Binder Design Against UPF0178 Protein Exig_1155: A Residue-by-Residue Study

The target is UPF0178 protein Exig_1155, from Bacillota; the sequence shown may be one domain of it.

Target sequence: MKIWIDADGCPVVDLTIRLSRGYEVFLVCDTAHQFNRAGATTITIGQGHDAVDFAIVNRMAPGDIVVTQDYGLAALALARKGQAIDQNGRVFTNENIDFLLHTRHVGQEIRRAGGRTKGPKKRTRQEDASFEQSFSRLLTEKTD

Starting binder, the first reference: DYERELERLIAEFGLSKDNPRQRRYYDYIMAFGRRFYRIIDRLEEDARRNGRGDDPAAREPVEEMKEAFLKRLRRHLRFARERLRR

All structures and binding effects described here are predicted in silico; none is measured.

1. The first candidate carries a single replacement, Arg42 to Ala. Arg42 sits on the binder's second helix, where its side chain lies against Phe54 of the target. With this replacement, the binder is predicted to bind the target just as before, and the reference stands. Ala42 still touches Phe54, although the binder's Phe36 loses its contact with target Leu76. The positive charge at position 42 probably contributes little, since its only listed partner is an uncharged aromatic ring.

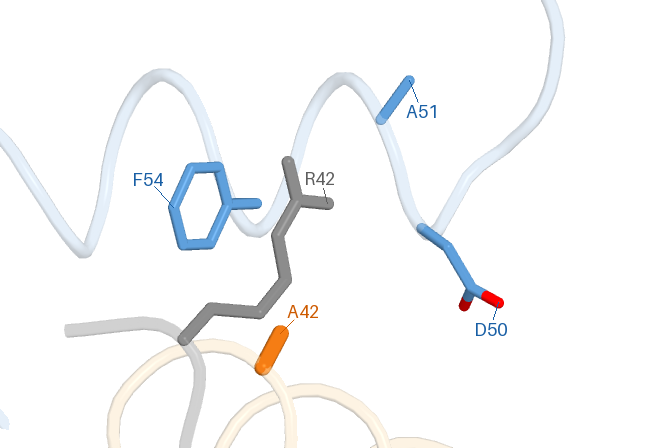
Arg42 to Ala beside target residues Asp50, Ala51 and Phe54, with the old side chain in gray, the new one in orange and the target in blue. Only one of the repeated predictions is pictured each time, with dashes for its possible hydrogen bonds; the text goes by what most predictions agree on, which may be fewer bonds.

2. The next candidate combines Arg35 to Trp, Arg42 to His and Glu64 to Asn. In the reference, Arg35, on helix 2, forms salt bridges with target Asp53 and Asp70 and rests on Gly72. Arg42 touches Phe54, and Glu64, on helix 3, pairs with target Lys81. Under this variant, interaction with the target is predicted to be strongly disfavoured, and the reference stands. The model offers no reliable placement for the altered binder, so no new contacts can be read. Trp35 and Asn64 both lack the charge of the residues they replace, which may matter opposite charged partners, but the three effects cannot be separated.

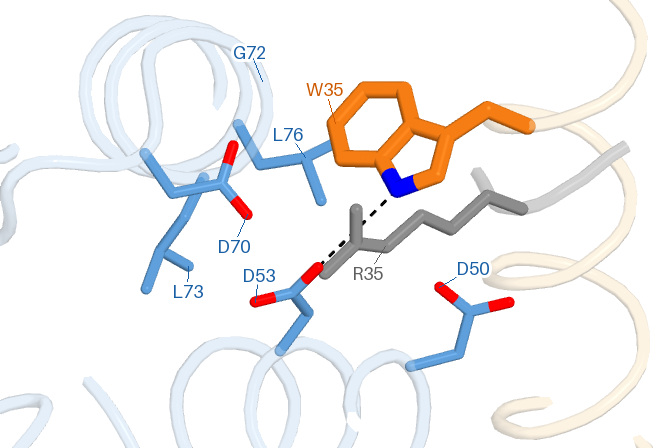
Arg35 to Trp, with target residues Asp50, Asp53, Asp70, Gly72, Leu73 and Leu76.

3. Here the replacements are Arg38 to Met, Ile39 to Val and Arg75 to Lys. On helix 2, Arg38 forms a salt bridge with target Asp50, while Ile39 lies against Asp53, Phe54, Val57 and Leu76. Arg75, on helix 3, only grazes Asn94, Glu95 and Asp98. Note on this trio: it is predicted to leave affinity for the target as it is, and the reference is kept. Met38 still touches Asp50 but cannot pair with its charge. Val39 keeps all its neighbours except Phe54, and Lys75 gains a salt bridge with Asp98. That gain may offset the loss at position 38, though the candidate does not test this separately.

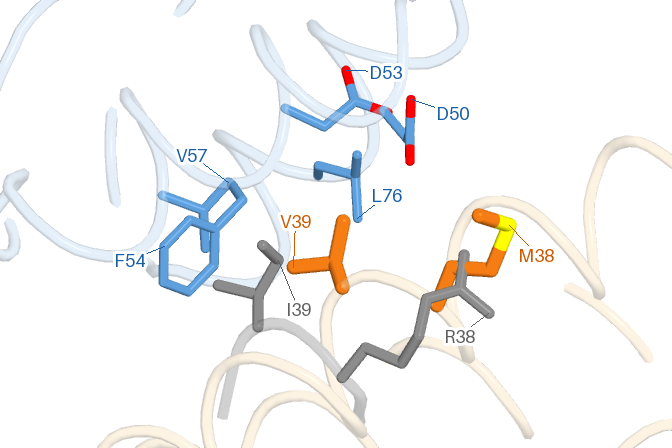
Arg38 to Met and Ile39 to Val, with target residues Asp50, Asp53, Phe54, Val57 and Leu76.

4. This candidate brings together Leu43 to Phe, Ala47 to Arg and Pro61 to Glu. Leu43, on helix 2, lies against target Phe54 and Asn58. Ala47, further along the same helix, has no lasting contact, and Pro61, on helix 3, only brushes Arg80. With these replacements, the binder is predicted to bind the target more avidly, and all three are carried into a new reference. Phe43 now meets Val57, Asn58 and Arg80, and Arg47 hydrogen-bonds to Asn58, though it also sits near the like charge of Arg80. Glu61 still makes only marginal contact. The larger nonpolar surface at 43 and the new polar contact at 47 are both plausible contributors, but neither is isolated.

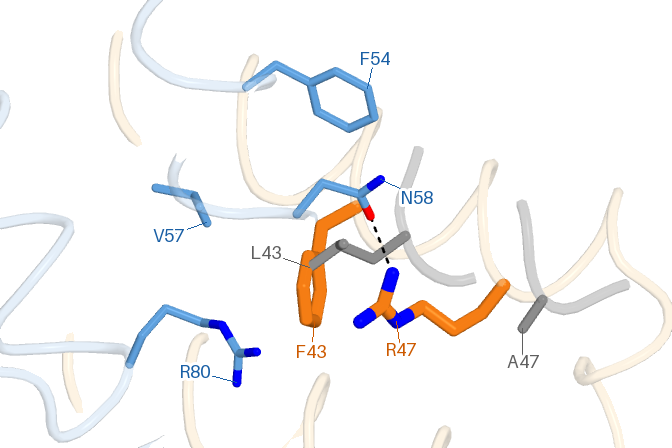
Leu43 to Phe and Ala47 to Arg, with target residues Phe54, Val57, Asn58 and Arg80.

5. Three replacements are made on the new reference: Arg35 to Met, Phe36 to Tyr and Glu64 to Leu. Arg35 still bridges target Asp53 and Asp70, Phe36 lies against Ala75 and Leu76, and Glu64 pairs with Lys81. Under this variant, interaction with the target is predicted to be strongly disfavoured, so the reference remains. Once again the modelled placement is too uncertain for its contacts to be described. Met35 and Leu64 remove two charged partners, and Tyr36 brings a polar hydroxyl to a nonpolar patch. Any of these could contribute to the loss, and the candidate cannot rank them.

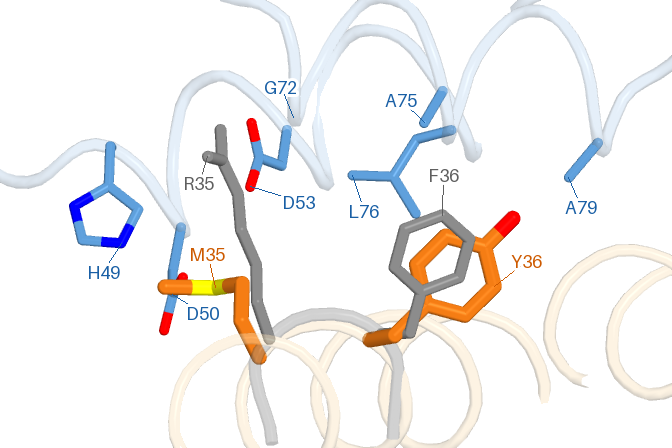
Arg35 to Met and Phe36 to Tyr, laid onto the earlier design's pose, with target residues His49, Asp50, Asp53, Gly72, Ala75, Leu76 and Ala79.

6. A lone replacement follows, Arg24 to Phe, near the start of helix 2. Arg24 makes only slight contact with target His105 and Gln108. Note on Phe24: it is predicted to weaken affinity for the target, and the reference is retained. This happens even though Phe24 gains contacts with His105, Val106 and Glu109. Elsewhere, the binder's Phe32 loses Leu101, Phe36 loses Ala75 and Phe43 loses Arg80, while Phe69 gains Leu76 and Ala79. The new contacts alone do not explain the decline; a nonpolar ring may simply suit the neighbourhood of charged Glu109 poorly.

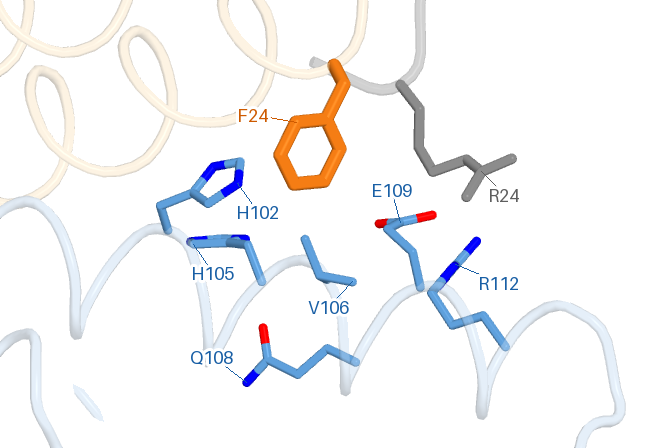
Arg24 to Phe, with target residues His102, His105, Val106, Gln108, Glu109 and Arg112.

7. The replacements now are Phe43 to Val, Arg75 to Leu and Ala80 to Thr. Phe43 lies against target Val57, Asn58 and Arg80. On helix 3, Arg75 hydrogen-bonds to the backbone of Asn94 and pairs with Asp98, while Ala80 barely meets His102. With these changes, the binder is predicted to bind the target about as well as before, and the reference does not change. Val43 touches Phe54 and Asn58, Leu75 only skims Asp98, and Thr80 has no lasting contact. The binder's Phe69 gains contacts with Val57, Leu76 and Ala79, which may compensate for what is lost at 75.

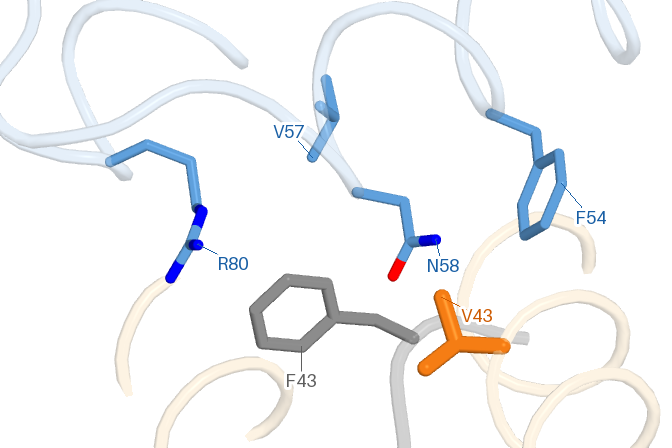
Phe43 to Val, with target residues Phe54, Val57, Asn58 and Arg80.

8. This candidate tests Phe36 to Trp alone. Phe36, on helix 2, lies against target Ala75 and Leu76. Under this variant, interaction with the target is predicted to be favoured, and Trp36 enters the reference. It keeps both contacts and adds Ala79. On helix 3, Arg72 also gains contact with Asp98, and His76 gains a hydrogen bond to it, while Phe32 loses Leu101. The likely reason is size: the larger aromatic side chain covers more of a nonpolar patch.

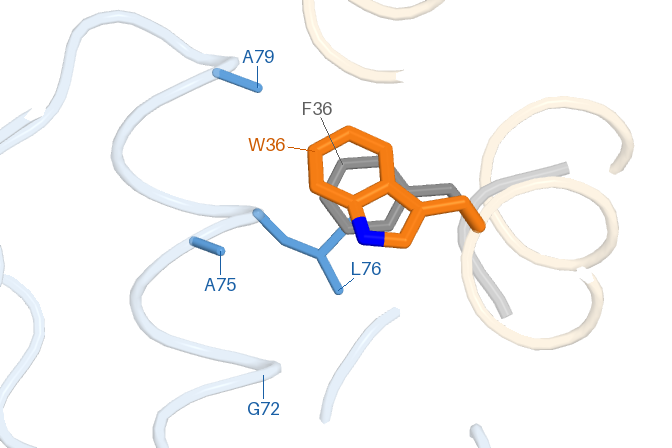
Phe36 to Trp, with target residues Gly72, Ala75, Leu76 and Ala79.

9. The replacements are Glu12 to Ala, Tyr28 to Gly and Asp46 to Glu. Glu12, on helix 1, has no lasting contact with the target. On helix 2, Tyr28 lies against target His105, and Asp46 against Phe54 and Asn58. Note on this trio: it is predicted to weaken affinity for the target, and the reference is retained. Gly28 scarcely reaches His105, and Glu46 keeps Phe54 but not Asn58. Ala12 remains without a lasting contact. Losing the aromatic side chain at 28 is a reasonable suspect, but this candidate does not separate it from the change at 46.

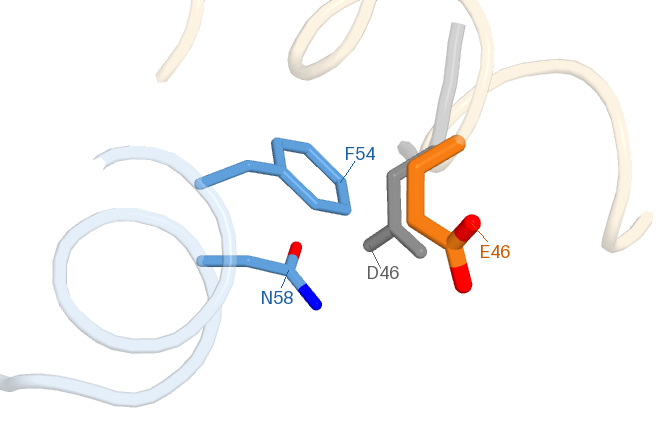
Asp46 to Glu, with target residues Phe54 and Asn58.

10. Tyr28 to Gly appears again, now with Trp36 to Phe and Ile39 to Val. In the reference, Tyr28 touches target His105; Trp36 covers Ala75, Leu76 and Ala79; and Ile39 meets Asp50, Asp53, Phe54, Val57 and Leu76. With this combination, the binder is predicted to bind the target less avidly, and the reference stands. Phe36 now only brushes Leu76, Val39 keeps Val57 and Leu76, and Gly28 has little contact left. The shrinkage of side chains at all three positions probably costs nonpolar contact, though the shares are unknown.

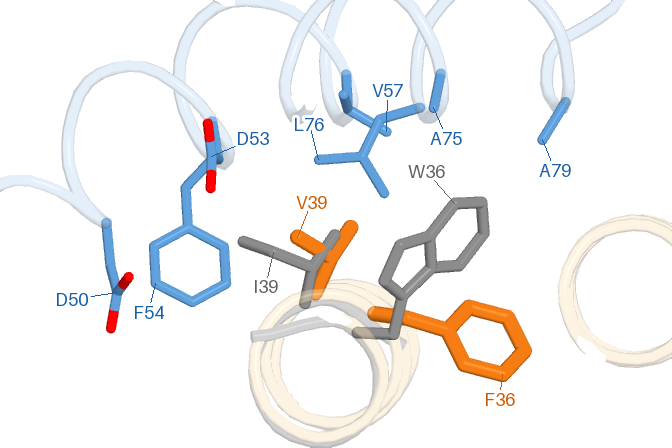
Trp36 to Phe and Ile39 to Val, with target residues Asp50, Asp53, Phe54, Val57, Ala75, Leu76 and Ala79.

11. This candidate carries Tyr25 to Asn, Arg35 to Ala and Arg72 to Asp. Tyr25, on helix 2, rests on target Val106. Arg35 bridges Asp53 and Asp70. Arg72, on helix 3, hydrogen-bonds to Asn94 and pairs with Asp98. Under this variant, interaction with the target is predicted to be strongly disfavoured, and the reference stays in place. No dependable placement emerges from the model. Ala35 cannot form salt bridges, and Asp72 would set a negative charge near a negatively charged partner, so charge is a likely factor, but the replacements are not tested apart.

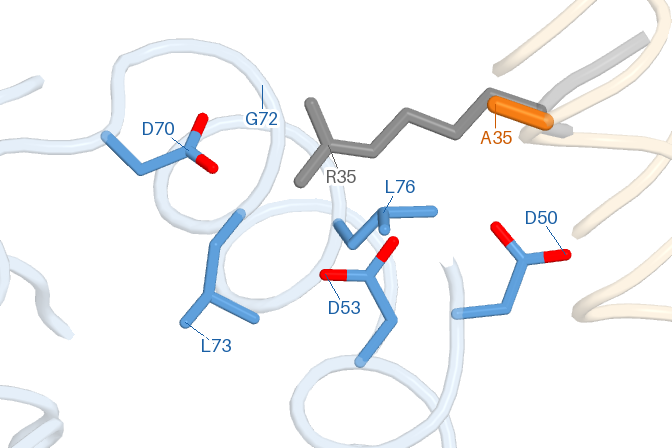
Arg35 to Ala, laid onto the earlier design's pose, with target residues Asp50, Asp53, Asp70, Gly72, Leu73 and Leu76.

12. Three helix 2 positions change: Arg24 to Gln, Phe43 to Asn and Arg47 to Tyr. Arg24 only grazes target Gln108, Phe43 meets Val57, Asn58 and Arg80, and Arg47 hydrogen-bonds to Asn58. Note on this set: it is predicted to weaken affinity for the target greatly, so the reference is unchanged. Asn43 barely reaches Phe54 and Asn58, Tyr47 has no lasting contact, and Gln24 stays marginal. Trp36 also loses Ala75. A polar side chain at 43 probably suits this partly nonpolar surface less well, but the loss at 47 may matter too.

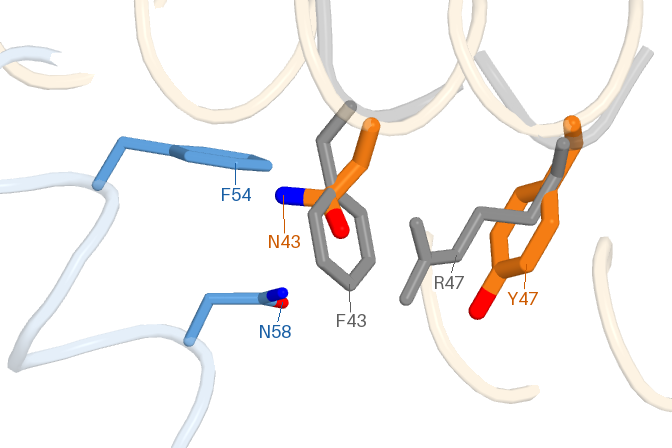
Phe43 to Asn and Arg47 to Tyr, with the old binder laid onto the new pose, beside target residues Phe54 and Asn58.

13. Here Arg42 to Ser joins Arg72 to His and Arg83 to Gly. Arg42 touches target Phe54; Arg72 hydrogen-bonds to Asn94 and pairs with Asp98; and Arg83, on helix 3, barely meets His102. With these replacements, the binder is predicted to bind the target much as before, and the reference is kept. Ser42 retains Phe54 and adds a hydrogen bond to Asn58. His72 hydrogen-bonds to Asp98, while Gly83 makes no lasting contact. The polar contact kept by His72 may help explain why the change is tolerated.

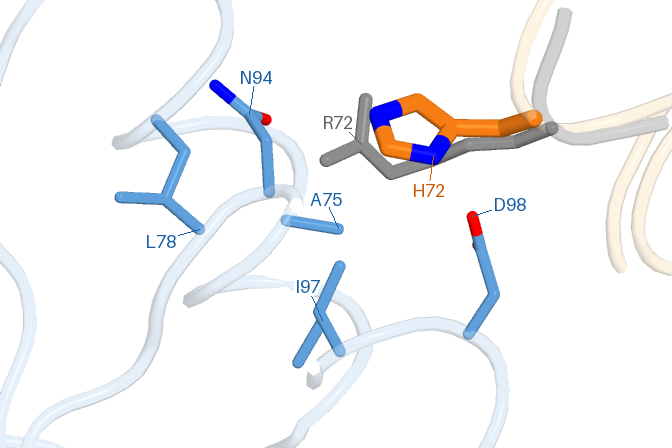
Arg72 to His, with target residues Ala75, Leu78, Asn94, Ile97 and Asp98.

14. The replacements are Glu5 to Phe, Arg24 to Lys and Ile39 to Val. Glu5, on helix 1, has no lasting contact with the target. Arg24 is marginal beside Gln108, and Ile39 spans target Asp50, Asp53, Phe54, Val57 and Leu76. Under this variant, interaction with the target is predicted to be unaffected, and the reference does not move. Phe5 also stays clear of the target, Lys24 lightly touches Val106 and Glu109, and Val39 retains Asp53, Val57 and Leu76. Val39 is slightly smaller but still nonpolar, which probably preserves enough of the contact.

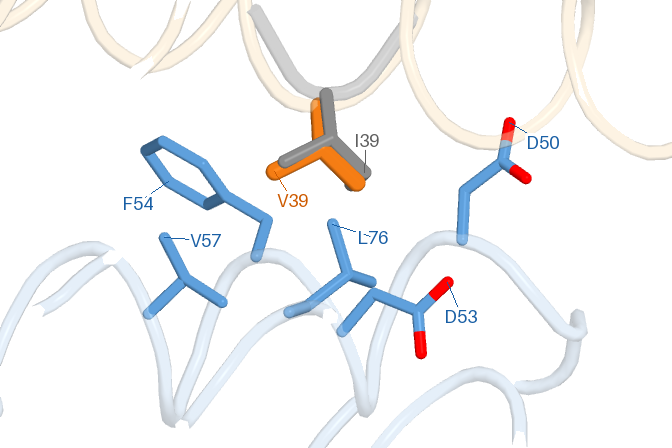
Ile39 to Val, with target residues Asp50, Asp53, Phe54, Val57 and Leu76.

15. Tyr28 to Gly is now tried by itself. Tyr28 lies against target His105. Note on Gly28: it is predicted to weaken affinity for the target, and Tyr28 stays in the reference. The backbone of Gly28 forms a hydrogen bond to His105, but the side-chain contact is gone. The binder's Arg38 also loses its packing against Asp50. The backbone bond apparently does not make up for the missing aromatic surface.

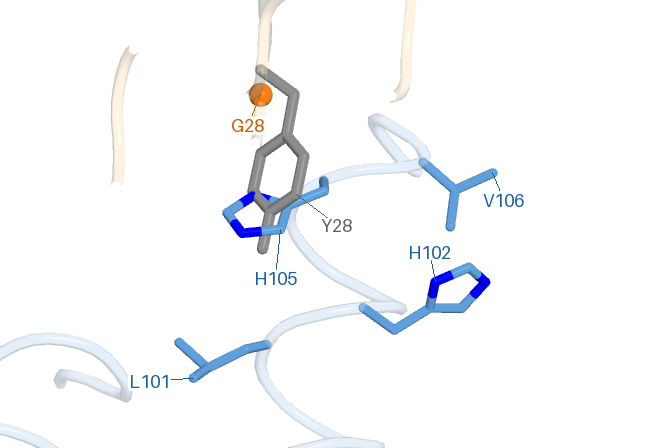
Tyr28 to Gly, with target residues Leu101, His102, His105 and Val106.

16. Another single replacement is Arg35 to Asn. Arg35 forms salt bridges with target Asp53 and Asp70 and rests on Gly72. With Asn35, the binder is predicted to bind the target less avidly, and the reference keeps Arg35. Asn35 has no lasting contact. The binder's Arg38 also loses its salt bridge with Asp50, and Ile39 loses Asp53. Asn is polar but uncharged and shorter, so it probably cannot replace a positive charge set between two acidic residues.

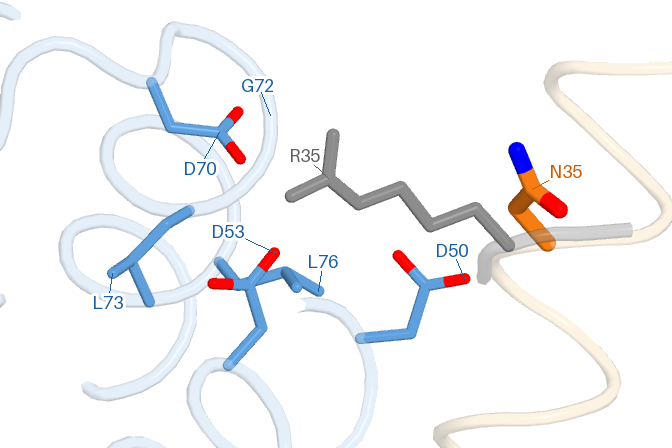
Arg35 to Asn, with target residues Asp50, Asp53, Asp70, Gly72, Leu73 and Leu76.

17. This candidate changes Glu7 to Arg, on helix 1, where Glu7 has no lasting contact with the target. Under this variant, interaction with the target is predicted to be unaffected, and the reference stands. Arg7 makes no lasting contact either. Even a reversal of charge seems to matter little this far from the interface.

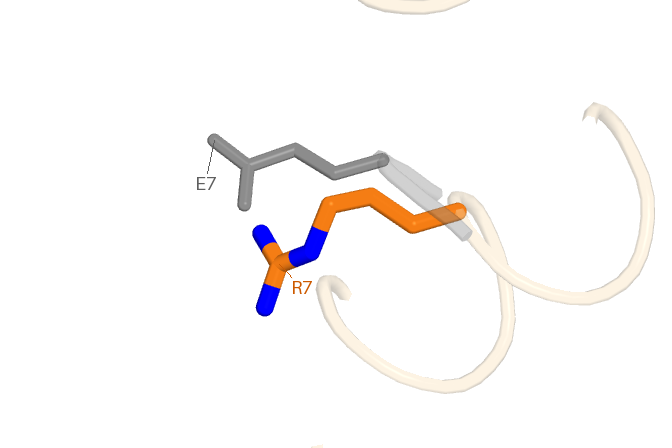
Glu7 to Arg, where no target residue lies close enough to be drawn.

18. Arg24 to Gln returns, this time alone. Arg24 grazes target Gln108. Note on Gln24: it is predicted to leave affinity for the target as it is, and the reference is kept. Gln24 rests against Glu109, while the binder's Arg38 loses its packing against Asp50. A polar, uncharged side chain appears acceptable here.

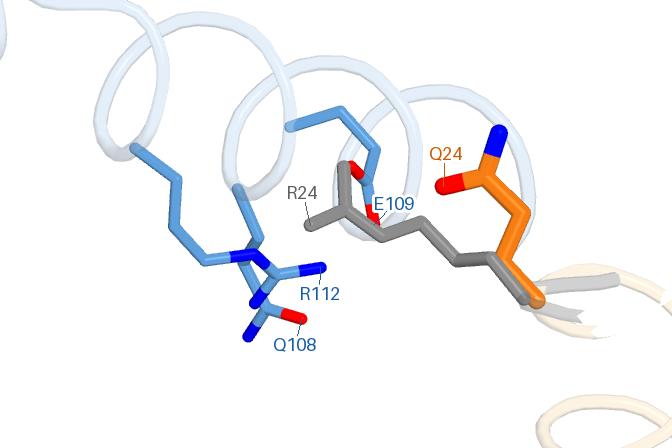
Arg24 to Gln, with target residues Gln108, Glu109 and Arg112.

19. The replacements are Glu5 to Phe, Asn50 to Gln and His76 to Gln. Neither Glu5 nor Asn50, near the end of helix 2, has a lasting contact with the target. His76, on helix 3, hydrogen-bonds to target Asp98 and lies against Asp98 and Leu101. With this trio, the binder is predicted to bind the target more avidly, and all three replacements join the reference. Gln76 hydrogen-bonds to the backbone of Asp98, while Phe5 and Gln50 remain without lasting contact. Arg72 gains Ile97 and Arg83 gains Val106. Gln76 is the only replacement that touches the target, which makes it the likeliest contributor, but it is not tested alone.

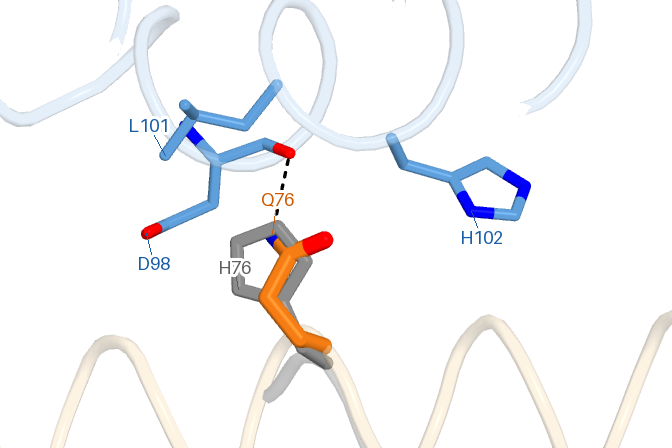
His76 to Gln, with target residues Asp98, Leu101 and His102.

The last reference is the best design overall, and it is predicted to bind far better than the starting binder. It differs from the start by Glu5 to Phe, Phe36 to Trp, Leu43 to Phe, Ala47 to Arg, Asn50 to Gln, Pro61 to Glu and His76 to Gln.

Best design: DYERFLERLIAEFGLSKDNPRQRRYYDYIMAFGRRWYRIIDRFEEDRRRQGRGDDPAAREEVEEMKEAFLKRLRRQLRFARERLRR

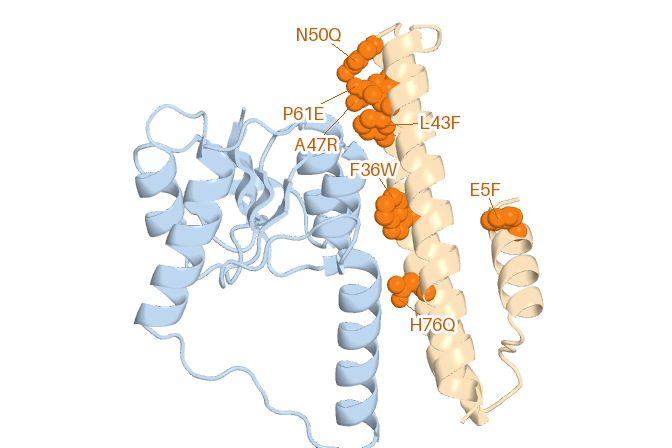
The whole complex, with the target in pale blue, the binder in pale orange and the side chains that differ from the start as orange spheres.

What this target wants from a binder

The predictions favor a second helix that joins nonpolar bulk to well-placed positive charge. Position 36 faces target Ala75, Leu76 and Ala79 and favors a large aromatic; Trp improves on Phe when tested alone. Position 39 needs a nonpolar side chain, and Val serves about as well as Ile in two of its three combinations; the third also carries other unfavourable changes. Position 43 accepts Leu, Phe or Val, whereas Asn appears only in a much weaker combination. Position 28 favors Tyr beside His105, and Gly there is best avoided.

Arg35 is the clearest charged requirement, facing target Asp53 and Asp70. Asn alone weakens predicted binding, and Trp, Met and Ala each occur in combinations that fare far worse. On helix 3, position 72 seems to need a side chain that can engage Asp98: Arg and His are both tolerated, while Asp is suspect but never isolated. Gln76 and Arg47 both belong to improved combinations and are sensible, unproven choices.

Position 24 tolerates Arg, Lys or Gln but not Phe, a reminder that added contact is not always added affinity. Position 42 is permissive, since Ala alone changes little. Positions without target contact, such as 7, offer freedom but little expected gain.